The target is the [ribosomal protein bS18]-alanine N-acetyltransferase from Armatimonadota. Its site here is a surface of strands bordered by loops and a helix, where hydrophobic side chains lie among charged ones. The binder is an antibody Fv.

Target sequence: MAGYQVEPMLESHMAAVMELERICNPAPWSESSFQAELSNHQATYLVATHNTTLVGFAGYWSIIDEAHVTNIAVHPNHRRNGVGRLLMERILEAAKTTDHTCSTLEVRAGNVAAITLYEKLGFVRCGLRKGYYPKDKEDAVVMWLYGLT

Starting antibody: VH: DVQLQESGPSLVKPSQTLSLTCSVTGDFSYPDHWSWIRKFPGNRLEYMGFVRPDGHPKYNPSLKSRISITRDTSKNQYYLDLNSVTTEDTATYYCANRYDEYWGQGTLVTVSA VL: DIVLTQSPATLSVTPGNSVSLSCRASQSPSRILHWYQQKSHESPRLLIKYMNDLDSGIPSRFSGSGSGTDFTLSINSVETEDFGMYFCQQLNQSAATFGGGTKLEIK

Here is the predicted structure of the unmutated complex.
């Protein structure tokens, strides 16, 4: 992954995170919500940069021993460069080192590329949430990764 | 859509084991997490536990010495066993999936001599 | 364990008026707080997930808000089908816990 680095999300990243959130999420989180996540002891957020430019982020909430992925976003101009995989590997590594035994996420049922990536990481499909996404009412596939230890 | 139906006895004597079955039908192409919840007289709800798709159960610590949640995936059935019941275990028992919040209709179990 | 305290225990309202239901946590569940409705002789129904995400098919007159340990379910212009029990739930423990409920009834 030449030129890509992953580091903790900081307040200094917030303007770039908000820009990327607007691009990637039809129902974007507010800046105050992301700022609250930075002070949340149960939340872990990472950013991906390319030559110091923020190009992606991902995070999860810790629920007991479960890492619940809340966000994963990659700038459209950097998709298919392995950034999504890099972010997912790093958040799963962070969860593993902090004693999480499993992880879960929701993904758009039509996002075959993301589902394929998650399956290659060991996630399995474990349910369907009908009409989950607010604007277009797309279904979400629920996926779980067990044996994270 | 997914439908859940609880079945089992409506009356159990103290010190016995309460055993309930949850039968799941409908369009469920993937394994899910299946849980048991009970509602006591006076409308208090208690989450009892669930079983993961890999068969590993997770239990409410207050019940962990008495509870067993198991499954038979070939029948799409999930089971609750609650040992050593007392009259305080009288409740309406529900099965549900953990995250999609499909619920059964509930079954009233009375624990009485 | 996180103890959830709901208030008031009973809330009487004339249809068309707006109400707010309170759920207070003994310690923060972060955003992992849900709201359920249960009508007489029915199973609970999920209304709001993760504090403020309206579940699919739930009318927009329902909304959730809160921060820290204080959470609110709001119903704008209560309709007659809204009467029943309302529960908050947190999932930030090995087993979920529920609040004691608020009964919404006609005035």
């Amino acid at each position: 992954m030449a030129g890509y680095q992953v580091e903790p999300m900081l307040e200094s990243h917030m303007a770039a995170v908000m820009e990327l959130e607007r691009i990637c999420n039809p129902a974007p989180w507010s800046e105050s919500s992301f700022q609250a996540e930075l002070s949340n002891h149960q939340a872990t957020y990472l950013v991906a940069t390319h030559n110091t430019t923020l190009v992606g982020f991902a995070g999860y909430w810790s629920i007991i021993d479960e890492a619940h992925v809340t966000n994963i976003a990659v700038h459209p101009n950097h998709r298919r460069n392995g950034v999504g995989r890099l972010l997912m590997e790093r958040i799963l590594e962070a969860a593993k080192t902090t004693d999480h035994t499993c992880s879960t996420l929701e993904v758009r049922a039509g996002n075959v590329a993301a589902i394929t990536l998650y399956e290659k990481l060991g996630f399995v499909r474990c349910g369907l949430r009908k009409g989950y996404y607010p604007k277009d009412k797309e279904d979400a596939v629920v996926m779980w990764l067990y044996g994270l230890t | 859509d997914v439908q859940l139906q609880e079945s089992g006895p409506s009356l159990v004597k103290p010190s016995q084991t309460l055993s309930l079955t949850c039968s799941v039908t409908g369009d469920f192409s993937y394994p899910d997490h299946w849980s048991w919840i009970r509602k006591f007289p006076g409308n208090r709800l208690e989450y009892m536990g669930f079983v993961r798709p890999d068969g590993h159960p997770k239990y409410n610590p207050s019940l962990k010495s008495r509870i067993s949640i198991t499954r038979d995936t070939s029948k799409n059935q999930y089971y609750l066993d609650l040992n050593s019941v007392t009259t305080e275990d009288t409740a309406t028992y529900y099965c549900a999936n953990r995250y999609d919040e499909y619920w059964g209709q509930g079954t009233l179990v009375t624990v009485s001599a | 364990d996180i103890v959830l305290t709901q208030s008031p225990a009973t809330l009487s309202v004339t249809p068309g008026n707006s109400v707010s239901l309170s759920c207070r946590a003994s310690q923060s569940p972060s955003r992992i707080l849900h709201w359920y409705q249960q009508k007489s002789h029915e199973s609970p129904r999920l209304l709001i997930k993760y504090m403020n995400d309206l579940d699919s098919g739930i009318p927009s007159r329902f909304s959730g808000s809160g921060s820290g340990t204080d959470f609110t379910l709001s119903i704008n212009s209560v309709e007659t089908e809204d009467f029943g029990m309302y529960f908050c739930q947190q999932l930030n423990q090995s087993a979920a816990t529920f609040g004691g409920g608020t009964k919404l009834e006609i005035k």

Antibody residues carry H: for the heavy chain or L: for the light chain, and unprefixed residues are the target's. Numbering is sequential along each chain. All structures and effects on binding are computed, and none has been tested by experiment. Each candidate is compared with the parent sequence, the best design so far, and only improvements are carried forward.

What happens when L:Ile32, in CDR-L1, is changed to Leu?

Prediction: Affinity stays about level. Both isomers pack against Ile63, so this hydrophobic contact seems to tolerate different branching.

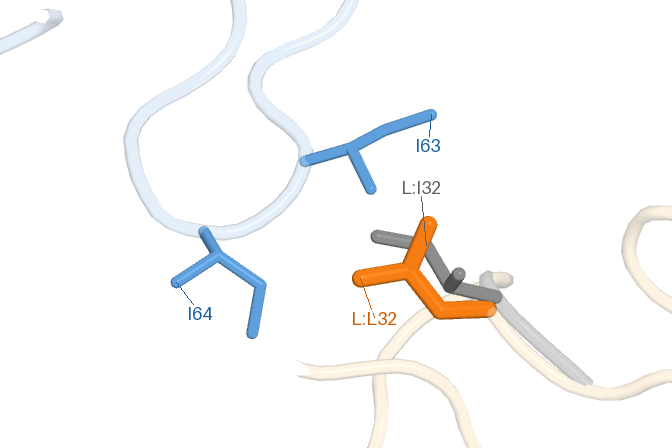
L:Ile32 to Leu near Ile63 and Ile64, with the old side chain in gray overlaid on the new pose, the new one orange and target residues blue. Each close-up shows one of several predicted models, with close polar atoms joined by dashes; the discussion ignores those that don't recur across predictions.

How does a candidate with H:Tyr99 to Leu, L:Arg31 to Tyr and L:Tyr50 to Phe fare?

Prediction: It scores far below the parent sequence. The original residues contact Arg129, Glu37 and Trp61, respectively. Tyrosine cannot keep arginine's salt bridge to Glu37, which may contribute, but the candidate has no reliable model and the mutations are not separated.

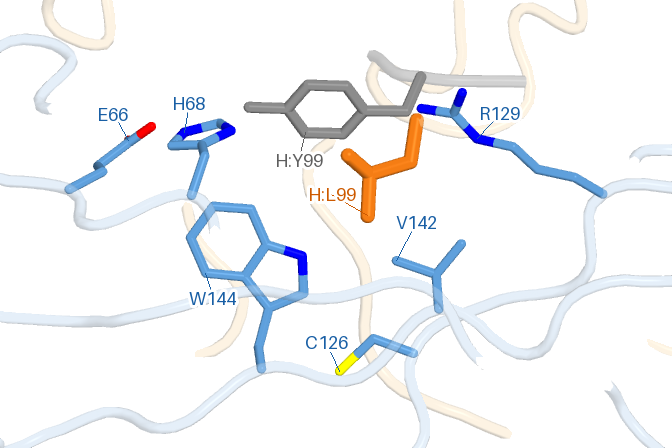
H:Tyr99 to Leu, overlaid on the parent's pose near His68, Arg129 and Trp144.

What about H:Phe50 to Met, H:Tyr99 to Ala and L:Ser94 to Gly?

Prediction: The combination is expected to hurt. In the parent sequence, H:Phe50 only grazes Glu66, as L:Ser94 does Ile64, while H:Tyr99 in CDR-H3 leans on Arg129. Losing the tyrosine ring is a plausible cost, though the new placement is uncertain.

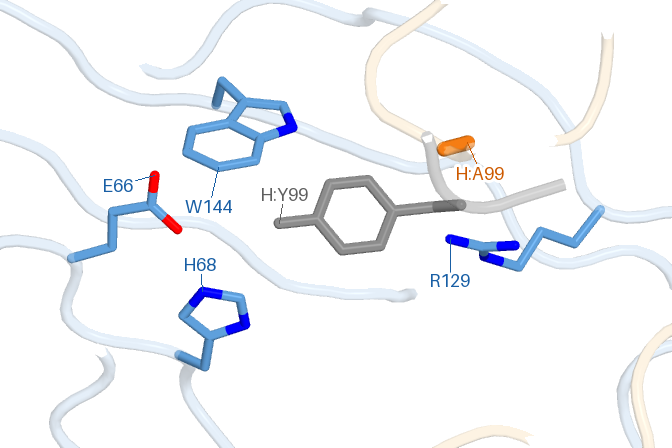
H:Tyr99 to Ala, with Glu66, His68, Arg129 and Trp144.

What follows from H:Tyr30 to Pro, L:Tyr50 to Val and L:Asn92 to Gly?

Prediction: Computed affinity falls sharply. Beforehand, H:Tyr30 lies along Arg125 to Gly127, L:Tyr50 rests against Trp61, and L:Asn92 hydrogen-bonds to Gln42. Smaller residues probably give up much of this contact, but no dependable pose shows it.

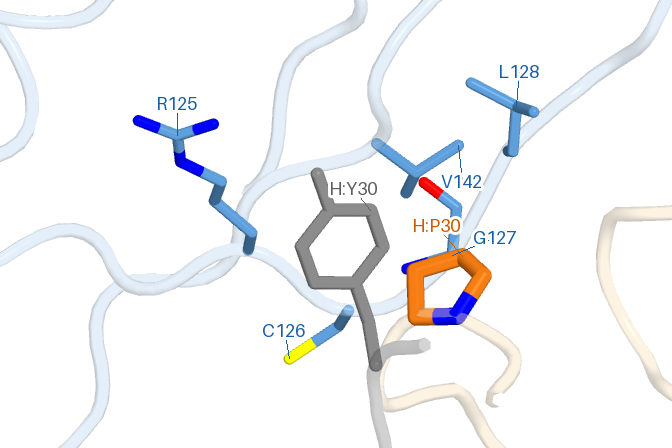
H:Tyr30 to Pro, overlaid on the parent's pose beside Arg125, Cys126 and Gly127.

Does H:Glu101 to Asp, in CDR-H3, make a difference?

Prediction: The candidate scores about the same as the parent sequence. The charge is conserved, and neither side chain holds a steady contact with the target.

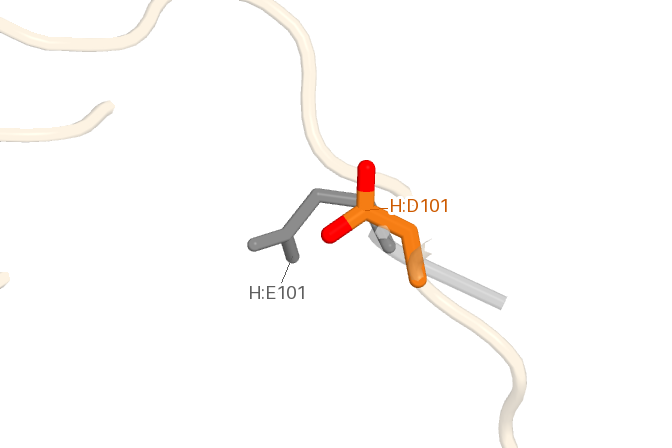
H:Glu101 to Asp, with no target residue close enough to draw.

What does H:Arg52 to Val do in CDR-H2?

Prediction: It is expected to hurt badly. The arginine lies against Tyr146, and a short, branched valine may not reach that far. The candidate's pose is too uncertain to confirm this.

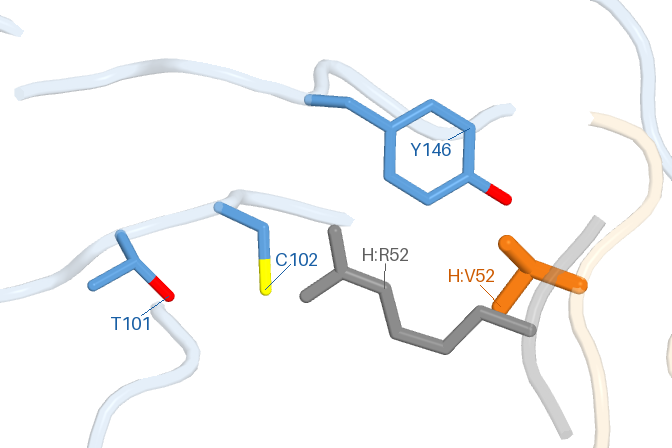
H:Arg52 to Val, with Thr101, Cys102 and Tyr146.

How do H:His33 to Pro, H:Glu101 to Asp and L:Ser30 to Gly fare together?

Prediction: Modeled affinity rises, and this becomes the parent sequence. H:Pro33 keeps the packing against Trp144 but lacks histidine's hydrogen bond to Tyr146. The pose shifts: H:Tyr30 loses its packing, while H:Pro31 settles against Cys126 and Val142 and makes a backbone hydrogen bond to Trp144. H:Asp101 has no steady contact, and L:Gly30 brushes Asn40 and Gln42. A reseated CDR-H1 may explain the gain, though no single mutation can be credited.

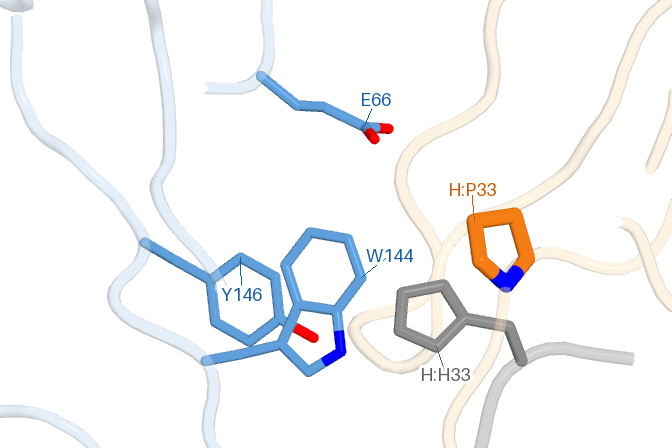
H:His33 to Pro, with Glu66, Trp144 and Tyr146.

What is the effect of H:Pro53 to Val in CDR-H2?

Prediction: The candidate scores far below the parent sequence. Proline sits against Trp144, whereas valine meets Tyr146. H:Pro31 loses its hold on Cys126 and Trp144, and H:Asp101 replaces H:Asp32 in a salt bridge with Arg129. Proline's rigidity may help position the neighboring loop.

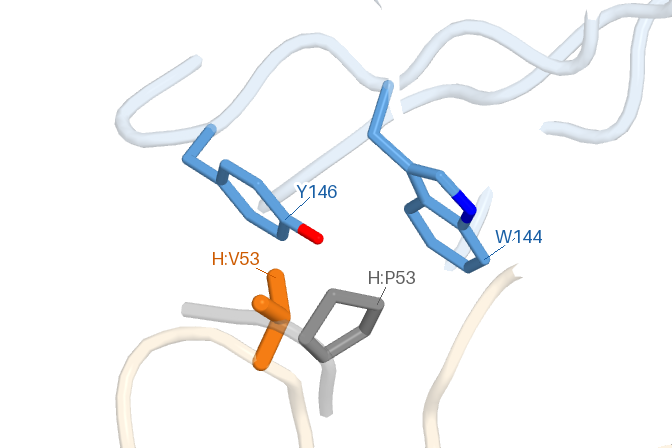
H:Pro53 to Val, with Trp144 and Tyr146.

What about H:Tyr30 to Thr, H:Pro31 to Arg and L:Leu91 to Glu?

Prediction: Computed affinity falls. H:Arg31 contacts Cys126 but lacks proline's contacts with Gly127, Val142 and Trp144, and H:Thr30 only skims Cys126. L:Glu91 puts a charge against hydrophobic Ile63, where leucine sits in the parent. Both the lost contacts and that mismatch could contribute.

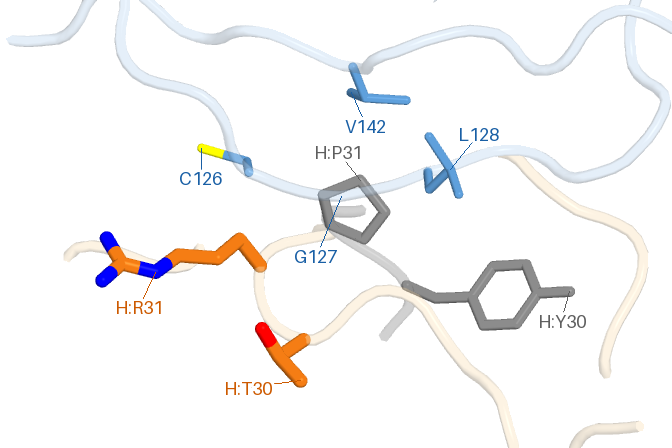
H:Pro31 to Arg and H:Tyr30 to Thr, with Cys126, Gly127 and Val142.

What comes of H:Phe50 to Leu, H:Asp54 to Trp and L:Leu91 to Tyr?

Prediction: Together they are expected to hurt. H:Leu50 loses phenylalanine's contact with Ile64, although L:Tyr91 reaches both Ile63 and Ile64. H:Trp54 stays against Tyr146, but H:Arg52 leaves Trp144 and H:Tyr99 loses a hydrogen bond to His68. The added bulk apparently does not repay these losses.

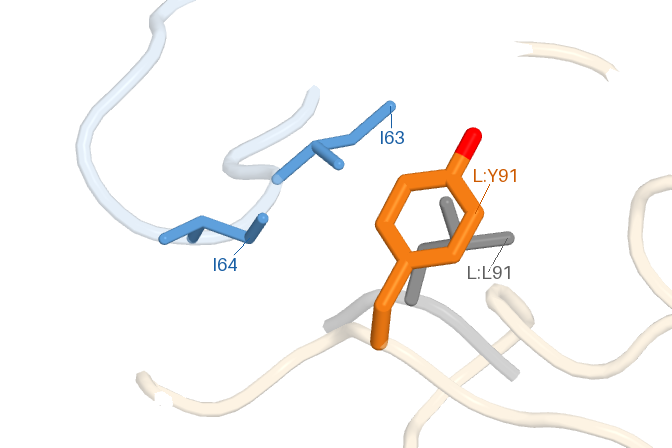
L:Leu91 to Tyr, with Ile63 and Ile64.

How does H:Lys58 to Tyr, in CDR-H2, compare?

Prediction: Modeled affinity is essentially unchanged. Tyrosine keeps the contact with Ile64 but loses the salt bridge to Asp65. Its ring may compensate through hydrophobic packing. The parent sequence keeps lysine.

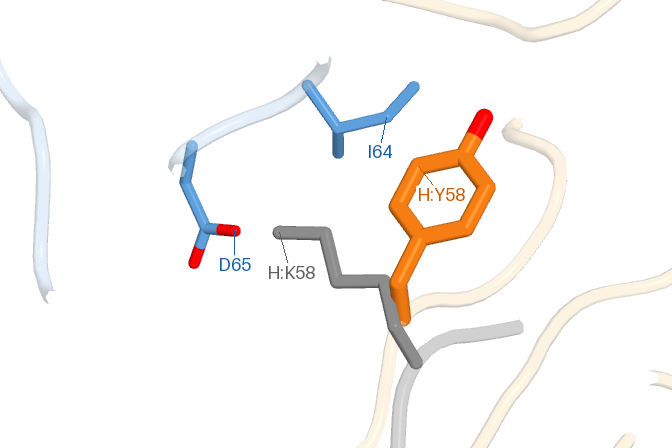
H:Lys58 to Tyr, with Ile64 and Asp65.

What happens with H:Asp100 to Gly, L:Gly30 to Asp and L:Asn92 to Thr?

Prediction: The set is expected to help, and all three enter the parent sequence. H:Gly100 gives up a salt bridge to Arg129, which H:Asp101 takes over as the pose shifts. L:Asp30 hydrogen-bonds to Asn40 despite the like charge of nearby Glu37, and L:Thr92 remains peripheral. H:Pro53 gains contact with Cys126 as H:Pro31 loses several contacts. Which change brings the gain is unresolved.

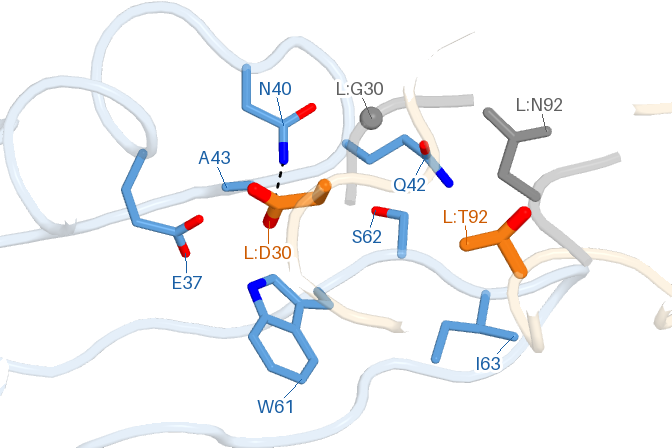
L:Gly30 to Asp and L:Asn92 to Thr, with Glu37, Asn40, Gln42 and Ile63.

How does a candidate with H:Tyr99 to Phe, L:Asp30 to Gly and L:Gln93 to Ser do?

Prediction: It scores below the parent sequence. H:Phe99 meets His68 instead of Arg129 and Val142, and L:Gly30 loses the hydrogen bond to Asn40. Either could matter, while both residues at L:93 merely graze Ile64.

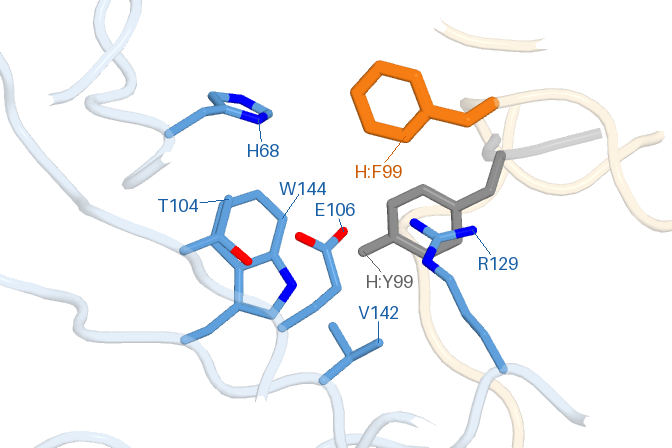
H:Tyr99 to Phe, with His68, Arg129 and Val142.

What do L:Ile32 to Val, L:Lys49 to Thr and L:Gln93 to Leu bring?

Prediction: Computed affinity falls steeply. L:Val32 keeps Ile63 but loses Trp61, and at framework position L:49, threonine loses lysine's contact with Tyr132. The shorter side chains seem to cost more than L:Leu93 gains against Gln42.

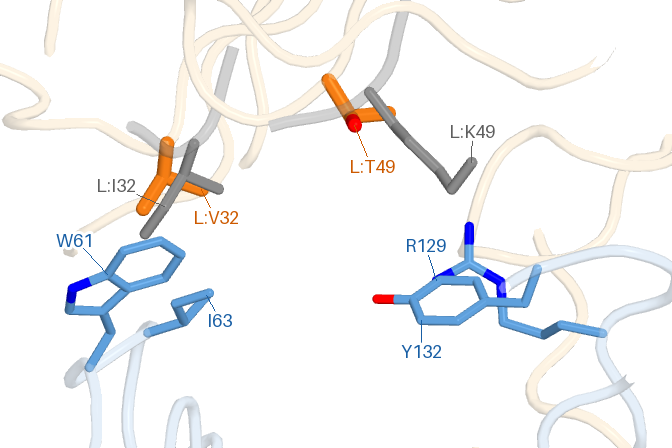
L:Ile32 to Val and L:Lys49 to Thr, with Trp61, Ile63 and Tyr132.

What does H:Lys58 to Tyr do in the current parent sequence?

Prediction: Here it is expected to hurt greatly. Tyrosine still touches Ile64 and trades the Asp65 salt bridge for a hydrogen bond. Since the same mutation is neutral in the earlier parent, the charge may matter more in the shifted pose, but the contacts do not explain so large a difference.

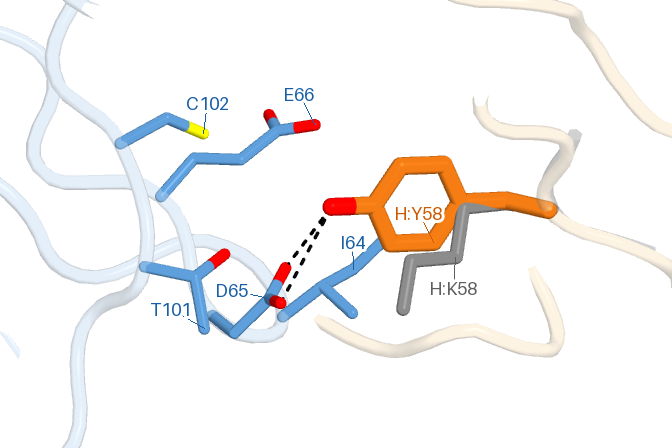
H:Lys58 to Tyr, with Ile64, Asp65 and Glu66.

What about L:Pro29 to Val in CDR-L1?

Prediction: The candidate scores above the parent sequence and replaces it. Proline only brushes Gln42, and valine has no steady target contact, so direct contacts do not explain the gain. Removing proline may let the loop settle more favorably.

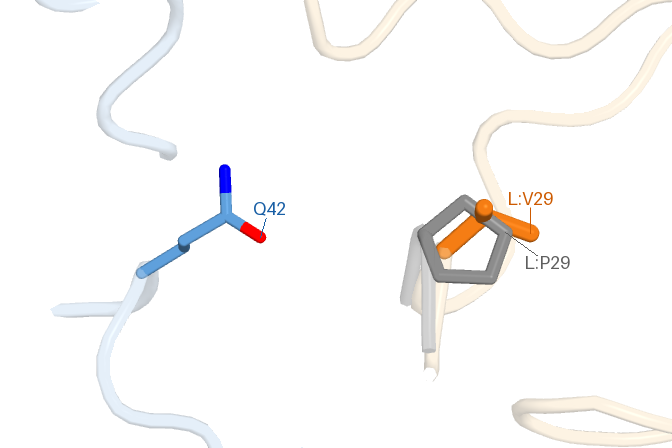
L:Pro29 to Val, with Gln42.

What follows from H:Asp101 to Asn?

Prediction: Modeled affinity falls. The neutral amide loses the salt bridge to Arg129. Hydrogen bonds from H:Asp32 to Cys126 and H:Tyr102 to Leu128 also disappear, as does H:Tyr99's packing against Val142, suggesting that the charge pair steadies this region.

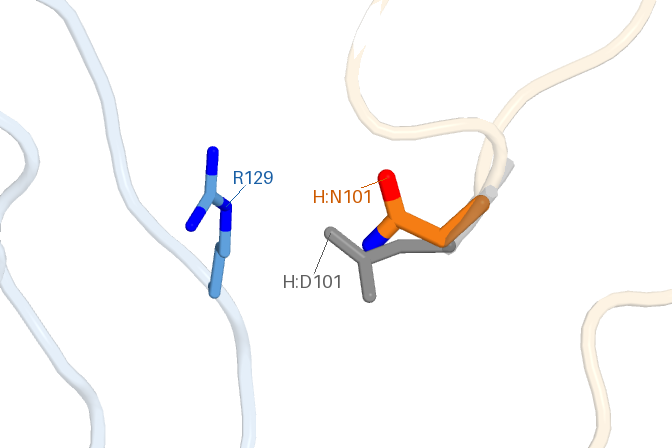
H:Asp101 to Asn, with Arg129.

The best design scores far above the start and has a confidently predicted interface. It carries H:His33 to Pro, H:Asp100 to Gly, H:Glu101 to Asp, L:Pro29 to Val, L:Ser30 to Asp and L:Asn92 to Thr.

Final antibody: VH: DVQLQESGPSLVKPSQTLSLTCSVTGDFSYPDPWSWIRKFPGNRLEYMGFVRPDGHPKYNPSLKSRISITRDTSKNQYYLDLNSVTTEDTATYYCANRYGDYWGQGTLVTVSA VL: DIVLTQSPATLSVTPGNSVSLSCRASQSVDRILHWYQQKSHESPRLLIKYMNDLDSGIPSRFSGSGSGTDFTLSINSVETEDFGMYFCQQLTQSAATFGGGTKLEIK

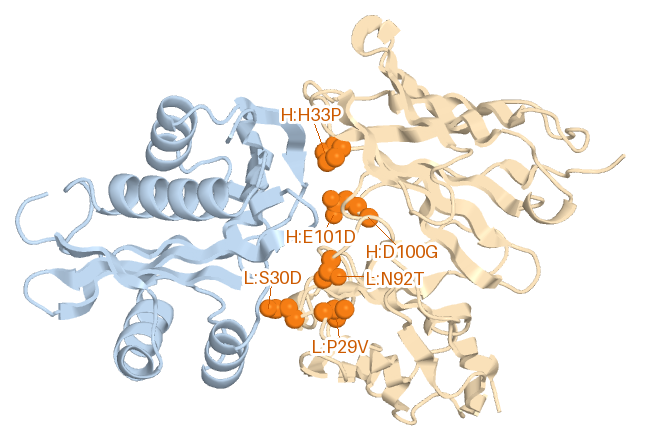
The whole final complex, with the target pale blue, the antibody pale orange and side chains that differ from the start as orange spheres.

The predictions favor complementary charges around close hydrophobic packing. H:Arg52, H:Lys58 and H:Arg98 face the acidic Asp65 and Glu66, while H:Asp101 pairs with Arg129. Prolines at H:33 and H:53 sit against Trp144, H:Phe50 covers Ile64, and H:Tyr99 spans Arg129 and Val142. The light chain supplies a sizeable aliphatic residue at L:32 for Trp61 and Ile63, L:Lys49 and L:Tyr50 for Tyr132, and a hydrogen-bond partner at L:30 for Asn40, with valine preferred to proline at L:29.

In the final pose, the predictions argue against removing the charge at H:58 or H:101, and in earlier poses against valine at H:52 or H:53. Replacing H:Tyr99 or shortening L:Ile32 and L:Lys49 also looks unfavorable, though that evidence comes only from combined mutations.